The starting design is a 94-residue minibinder modelled against a bacterial TIGR01741 family protein. Its second strand pairs with a target strand, while its first strand and second helix pack on either side.

Target sequence: MTFEEKQSEMYNKIANEISGMIPVEWEKVYTIAYLDDEGGEVVFNYTKPGSDELNYYTDISRDYNISEKIFDDLWMNLYYLFMNLRDLFK

Starting binder sequence: SGLIIRAYIIPVPALPPDITDEELKELIEELKEQFREQRKEERGGEEGPVGQDALEKQIEKMVKYIRERARQGDKSLYLIILIEIEPDLEALLQ

In silico complex, binder last:
Amino acid sequence: MTFEEKQSEMYNKIANEISGMIPVEWEKVYTIAYLDDEGGEVVFNYTKPGSDELNYYTDISRDYNISEKIFDDLWMNLYYLFMNLRDLFK
Amino acid sequence: SGLIIRAYIIPVPALPPDITDEELKELIEELKEQFREQRKEERGGEEGPVGQDALEKQIEKMVKYIRERARQGDKSLYLIILIEIEPDLEALLQ
């Protein structure tokens, strides 16, 4: 598998993970990570259909009554996907 | 699967712990310009004003965080990865 194919596969895995974390219809997602060798942070924002208003991932658990533990586990999956993606560039 | 995904990779150079505020501002603007150039290329020259300011603000926040870590002795090299995701409406309408 080429480097570019690995990148595309990782981007799709990240997109699918985020889609599973947003419990409502969405139109756009903006996700950002900054990562070093020991870890870092991953955030995402989304818009609802027909709106440019940004909704923050930190509000999902509260707004939609999702267990914080369940949501944190999903976030950790996303974090590891980004760490794997970062490793392609090392 | 009916998604359009655009990704942007912004390596952050090693920051000296004594980087000045003026030098940091210059670096932040340089990284924002790298993001803008990649975004323009990826979108085929089309404007996408939604998300532009939010992503640029995140670049700034992240570089400021890295500076604070560098002041505390952190010598790590950071990579900023930005990804935009939207449905491919033409593919979904088929």
């Amino acid at each position: 598998m080429t480097f570019e194919e690995k990148q595309s596969e990782m981007y799709n895995k990240i997109a699918n993970e985020i889609s599973g974390m947003i419990p409502v219809e969405w139109e756009k997602v903006y996700t950002i990570a900054y990562l070093d060798d020991e870890g870092g942070e991953v955030v995402f924002n989304y818009t609802k259909p027909g709106s440019d208003e940004l909704n923050y991932y930190t509000d999902i658990s509260r707004d939609y009554n999702i267990s914080e533990k369940i949501f944190d586990d999903l976030w950790m999956n996303l974090y590891y996907l980004f760490m794997n993606l970062r490793d392609l560039f090392k | 699967s009916g998604l359009i995904i655009r990704a942007y990779i912004i390596p952050v150079p090693a920051l000296p712990p004594d980087i000045t505020d003026e030098e940091l501002k210059e670096l932040i603007e340089e990284l924002k310009e790298q993001f803008r150039e990649q975004r323009k290329e990826e979108r085929g020259g089309e404007e996408g004003p939604v998300g532009q300011d939010a992503l640029e603000k995140q670049i700034e926040k992240m570089v400021k965080y890295i500076r604070e870590r560098a002041r505390q002795g952190d010598k790590s090299l950071y990579l900023i990865i930005l990804i935009e995701i939207e449905p491919d409406l033409e593919a979904l309408l088929q």

Binder Leu79, Ile81, Ile83 and Ile85 form backbone hydrogen bonds with target Leu35, Ala33, Thr31 and Val29, respectively. Their side chains join the first strand in covering a largely nonpolar surface that includes target Tyr11, Ala15, Trp26, Phe82 and Phe89. The binder's second helix lies over target Tyr30, Ile32 and Tyr34. All structures and effects on binding here are computed from a model's assessment of the interface, and none is measured.

What does L79Y do in the binder's pairing strand? It gives a poorer predicted binder. Tyrosine keeps the backbone bond to target Leu35 and the contact with target Phe89, but loses leucine's packing against target Arg86. Binder Leu77 also loses its backbone hydrogen bond to that arginine, so the larger ring may disturb this corner.

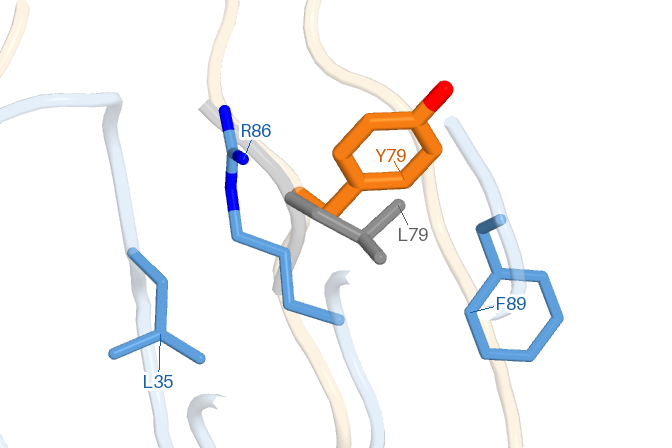
L79Y beside target Leu35, Arg86 and Phe89, with the old side chain gray, the new one orange and target residues blue. In every panel, a dashed line is a polar contact in that particular model; a bond that most other predictions lack is treated as absent in the text.

How does I85E fare farther along that strand? The predicted loss is large. Isoleucine rests against target Ala15, Trp26 and Val29, whereas the glutamate variant cannot be placed reliably on the target. A likely cause is the cost of burying a charge in a nonpolar pocket.

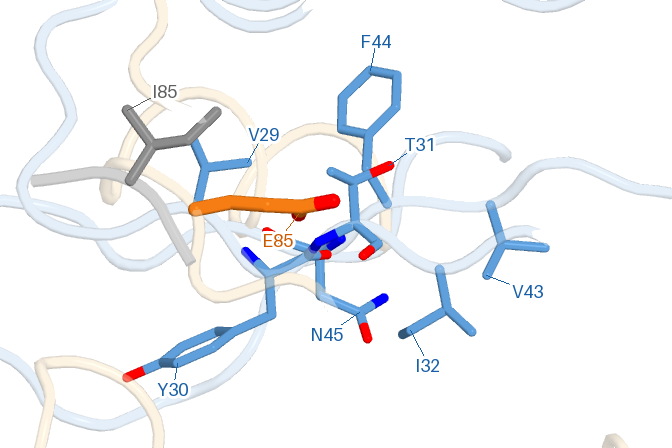
I85E laid onto the earlier design's pose, with target residues including Val29, Tyr30, Thr31 and Ile32.

What about A7L, in the binder's first strand? It is expected to reduce affinity. Alanine touches only target Tyr11, while leucine also reaches target Phe89. Although contacts appear elsewhere, binder Leu79 loses target Phe89 and binder Leu77 loses its bond to target Arg86. The branched side chain may compete with its neighbours for space.

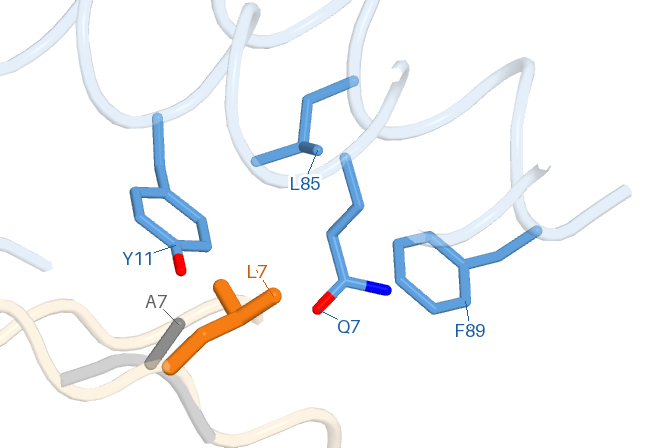
A7L among target Gln7, Tyr11, Leu85 and Phe89.

Does E84Y, in the pairing strand, make a difference? It is predicted to be tolerated, without benefit. Tyrosine keeps glutamate's packing on target Tyr30 and adds target Lys28, but the binder's second helix sheds contacts with target Asp52 and Ile32, perhaps offsetting this. Binder Leu77 again loses its bond, which suggests that this loss alone need not be costly.

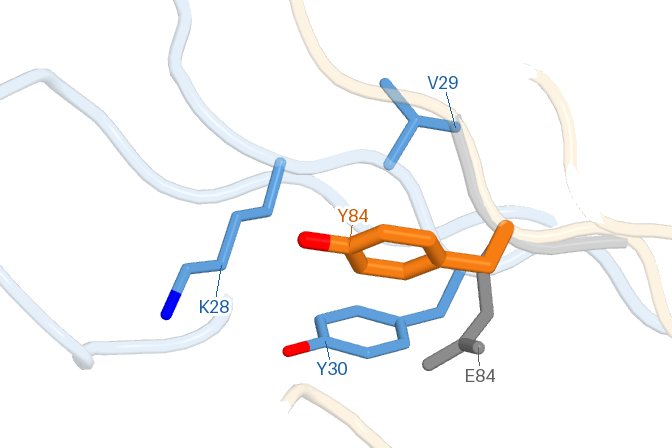
E84Y near target Lys28, Val29 and Tyr30.

What follows from G48D, in a binder loop? The modelled interface improves, and this variant becomes the best design so far. Glycine has no lasting contact with the target, whereas aspartate forms a salt bridge with target Lys28 and a hydrogen bond to target Tyr30. A short acidic side chain appears well suited to their neighbouring amino and hydroxyl groups.

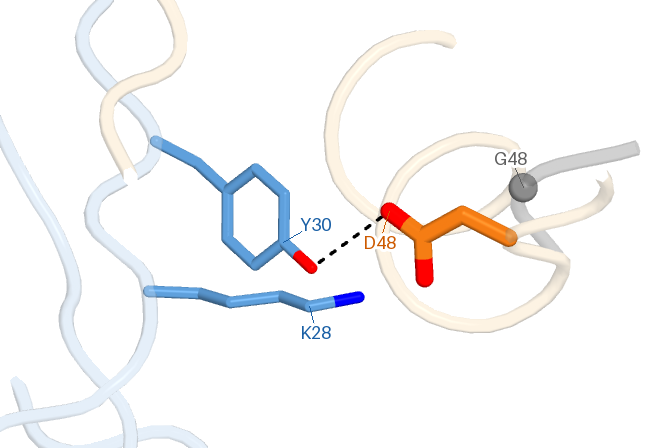
G48D with target Lys28 and Tyr30.

With Asp48 carried forward in the binder, what does A7M do? Predicted binding is about the same. Methionine extends alanine's contact with target Tyr11 to target Gln7, Leu85 and Phe89. Its flexible chain may fit more easily than leucine did, but the extra contacts bring no advantage, and alanine stays.

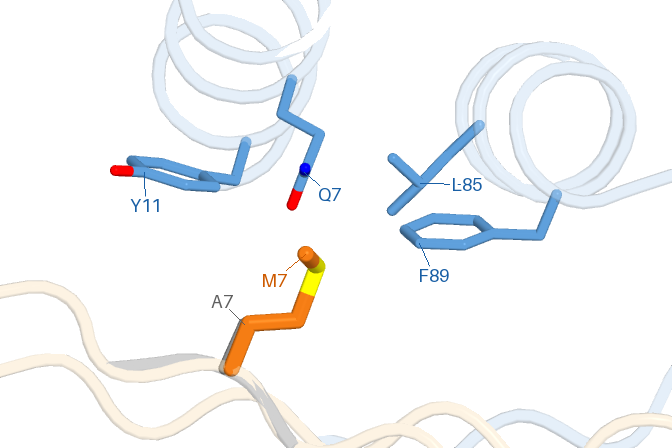
A7M among target Gln7, Tyr11, Leu85 and Phe89.

How does M62Q+I81Y, spanning the second helix and pairing strand, compare? The pair is predicted to be neutral and is not kept. Binder Gln62 preserves methionine's packing on target Ile32 and Tyr34 and hydrogen-bonds to the latter. Binder Tyr81 adds packing on target Ala33, Arg86 and Phe89 to isoleucine's contacts with target Phe82 and Leu85. Elsewhere, one salt bridge forms and another breaks. The effects of the two substitutions cannot be separated.

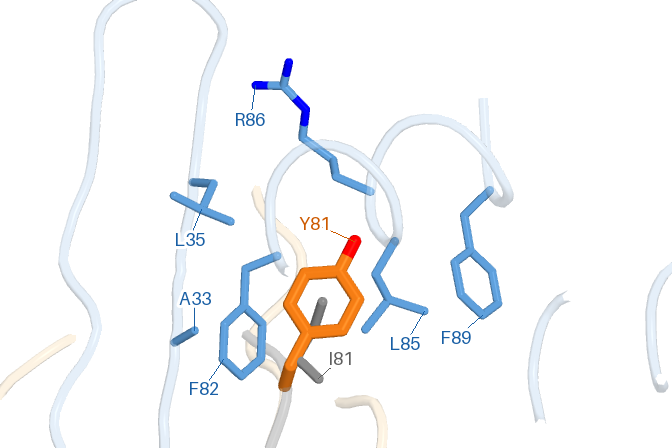
I81Y with target Ala33, Leu35, Phe82, Leu85, Arg86 and Phe89.

What happens with S1Q, at the binder's amino terminus? Expected affinity is essentially unchanged. Serine only grazes target Asn12 and glutamine finds no consistent partner, so this position seems peripheral.

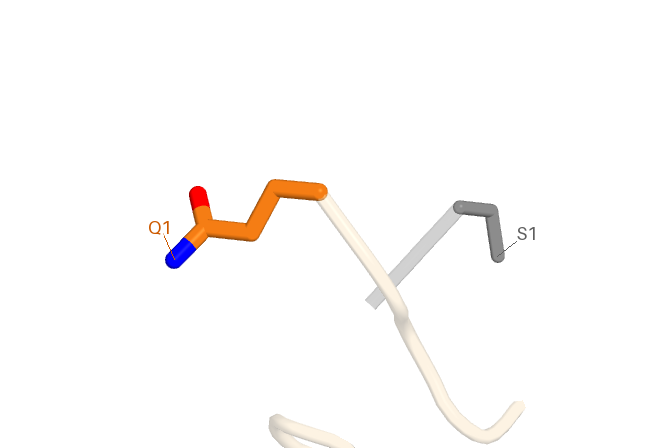
S1Q, with the old binder laid onto the new pose.

And S76N, in the loop leading into the pairing strand? There is neither a predicted gain nor a loss. Serine and asparagine both lie against target Asp36 and hydrogen-bond to it, so either small polar residue apparently serves.

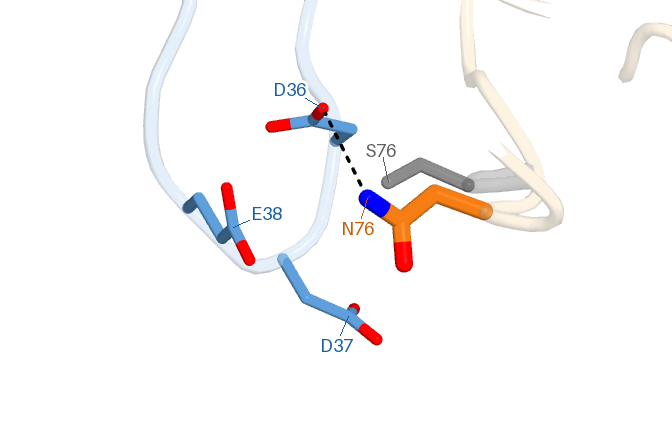
S76N near target Asp36, Asp37 and Glu38.

What is the effect of I83L, midway along the pairing strand? It is predicted to be tolerated, leaving the best design so far unchanged. Leucine retains the backbone bond to target Thr31 and the packing on target Ile14 and Phe82, and now also leans on target Tyr11 and Thr31. This pocket seems to accept either aliphatic shape.

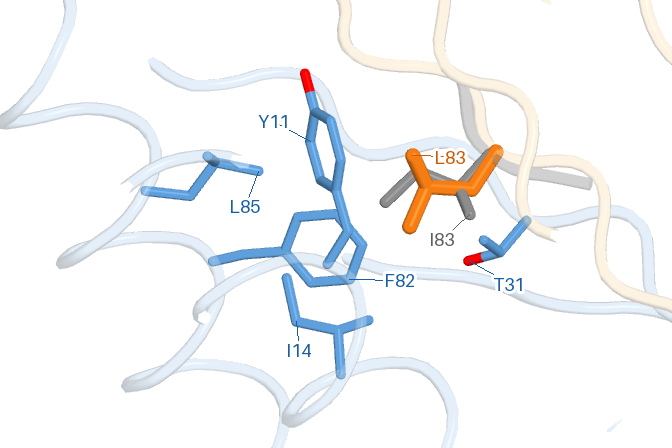
I83L among target Tyr11, Ile14, Thr31, Phe82 and Leu85.

How does E86L fare near the strand's end? It is predicted to be severely damaging. Glutamate only brushes target Trp26, Glu27 and Lys28, while leucine packs against that lysine. These contacts do not explain so large an effect, though removing a negative charge near target Lys28 may contribute.

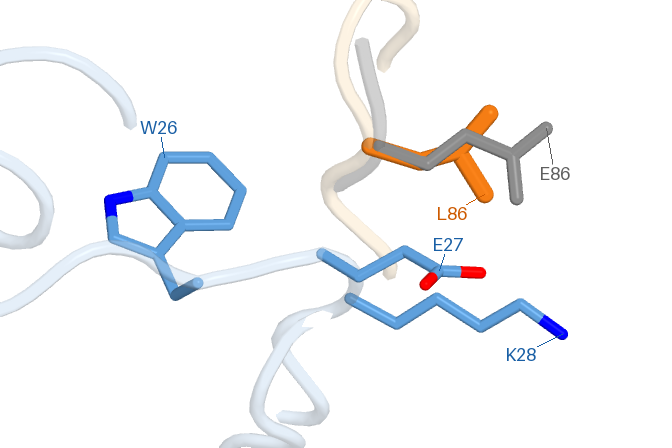
E86L beside target Trp26, Glu27 and Lys28.

What comes of A7P+I85M, one substitution in each strand? This is a better predicted binder, and both are carried forward. Binder Pro7 touches target Tyr11, as alanine did. Binder Met85 keeps isoleucine's backbone bond and packing, and reaches on to target Ile18 and Ser19. Meanwhile, binder Glu86 takes over from Asp48 in the salt bridge to target Lys28. Methionine may fill its pocket more completely, but neither substitution is tested alone, so the credit belongs to the pair.

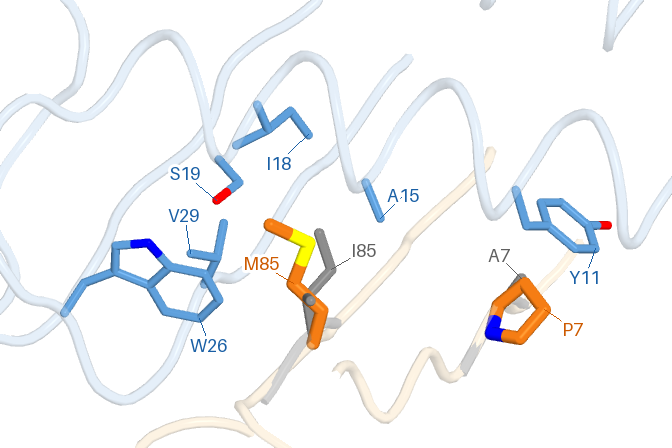
A7P+I85M with target Tyr11, Ala15, Ile18, Ser19, Trp26 and Val29.

Does L82I, in the pairing strand, matter? It is expected to enhance affinity and joins the best design so far. Both side chains pack against target Ile32, so the contacts leave the gain unexplained. Isoleucine's branching close to the backbone generally favors strands and may steady this one.

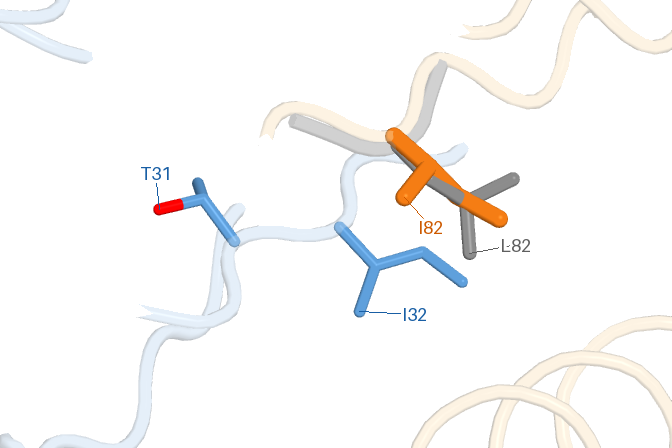
L82I beside target Thr31 and Ile32.

Where does I5V+D48L lead? The modelled interface deteriorates sharply. In the first strand, valine keeps target Tyr11 and Ala15 but gives up isoleucine's contact with target Asn12. In the loop, leucine loses aspartate's hydrogen bond and packing with target Tyr30. The earlier result for G48D makes removal of the aspartate a plausible cause, although the shorter valine could share the blame.

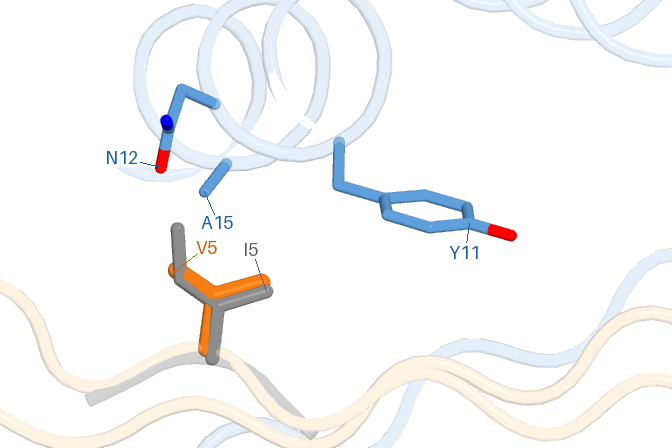
I5V with target Tyr11, Asn12 and Ala15.

What about A54I+D74S, in the second helix and the loop after it? Predicted binding holds level, and the pair is set aside. Alanine scarcely reaches target Leu54, whereas isoleucine packs on it and on target Tyr30. Serine removes a negative charge from beside target Asp36 without finding a steady partner. Both changes look chemically helpful, so the contacts do not account for the flat result.

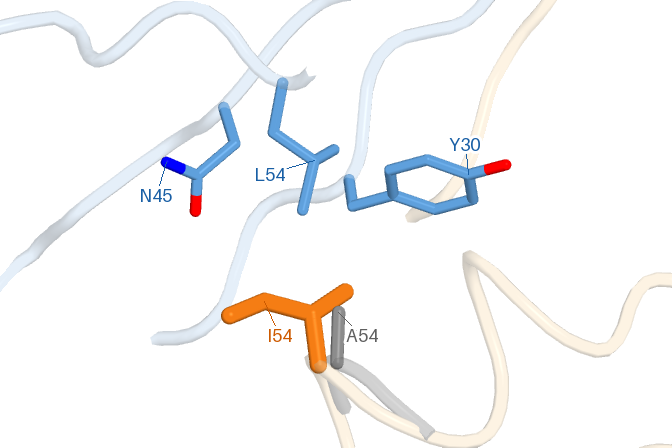
A54I near target Tyr30, Asn45 and Leu54.

How does the binder respond to M62F+I83P? It becomes a far poorer predicted binder. In the second helix, phenylalanine adds target Val43 to methionine's contacts with target Ile32 and Tyr34. In the pairing strand, proline touches target Tyr11, Thr31 and Phe82, but loses target Ile14 and the backbone bond to target Thr31. Proline has no amide hydrogen to donate, so broken strand pairing is the likelier cause, though this variant does not isolate it.

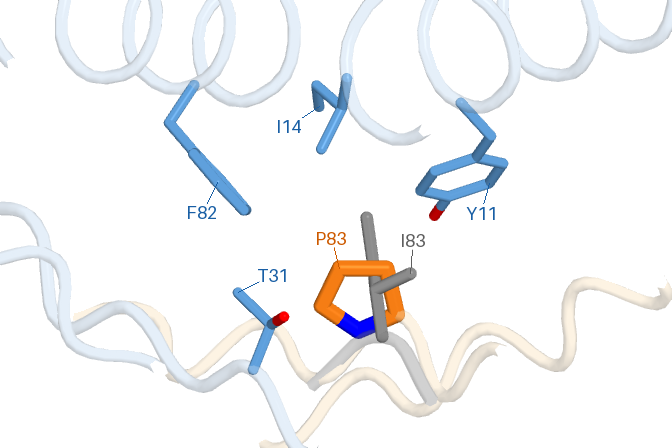
I83P among target Tyr11, Ile14, Thr31 and Phe82.

The best design overall carries A7P+G48D+L82I+I85M. It is a far better predicted binder than the starting design, and its interface is modelled with confidence.

Final binder sequence: SGLIIRPYIIPVPALPPDITDEELKELIEELKEQFREQRKEERGGEEDPVGQDALEKQIEKMVKYIRERARQGDKSLYLIIIIEMEPDLEALLQ

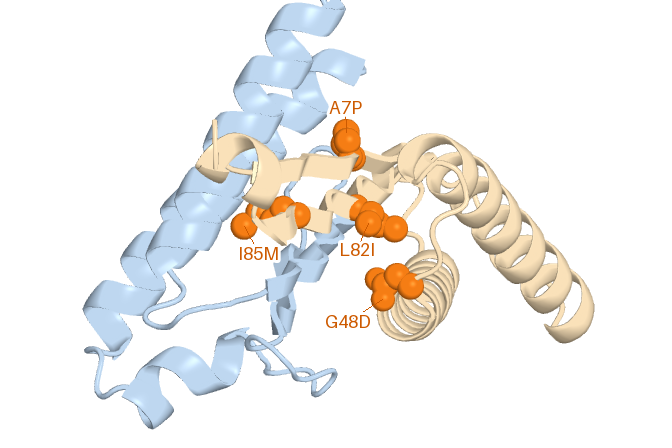
The final complex, with the target pale blue, the binder pale orange and side chains that differ from the start as orange spheres.

For this target, the predictions favor an unbroken binder strand paired through positions 79, 81, 83 and 85, with nonpolar side chains facing the target's helices. Leucine is preferred to tyrosine at 79, isoleucine serves at 81, and either isoleucine or leucine suits 83. Methionine does well at 85 when accompanied by proline at 7. Isoleucine is favored at 82, against target Ile32, while binder Leu3, Ile5 and Ile9 extend the nonpolar cover.

Around target Lys28 and Tyr30, the predictions favor acidic binder residues, namely aspartate at 48 and glutamate at 86. They argue against a charge at 85 and leucine at 7 or 86. With less certainty, because the evidence comes from paired substitutions, they also argue against leucine at 48 and proline at 83. Extra contacts alone often bring no predicted gain, so backbone pairing, side-chain fit and complementary charge are the better guides.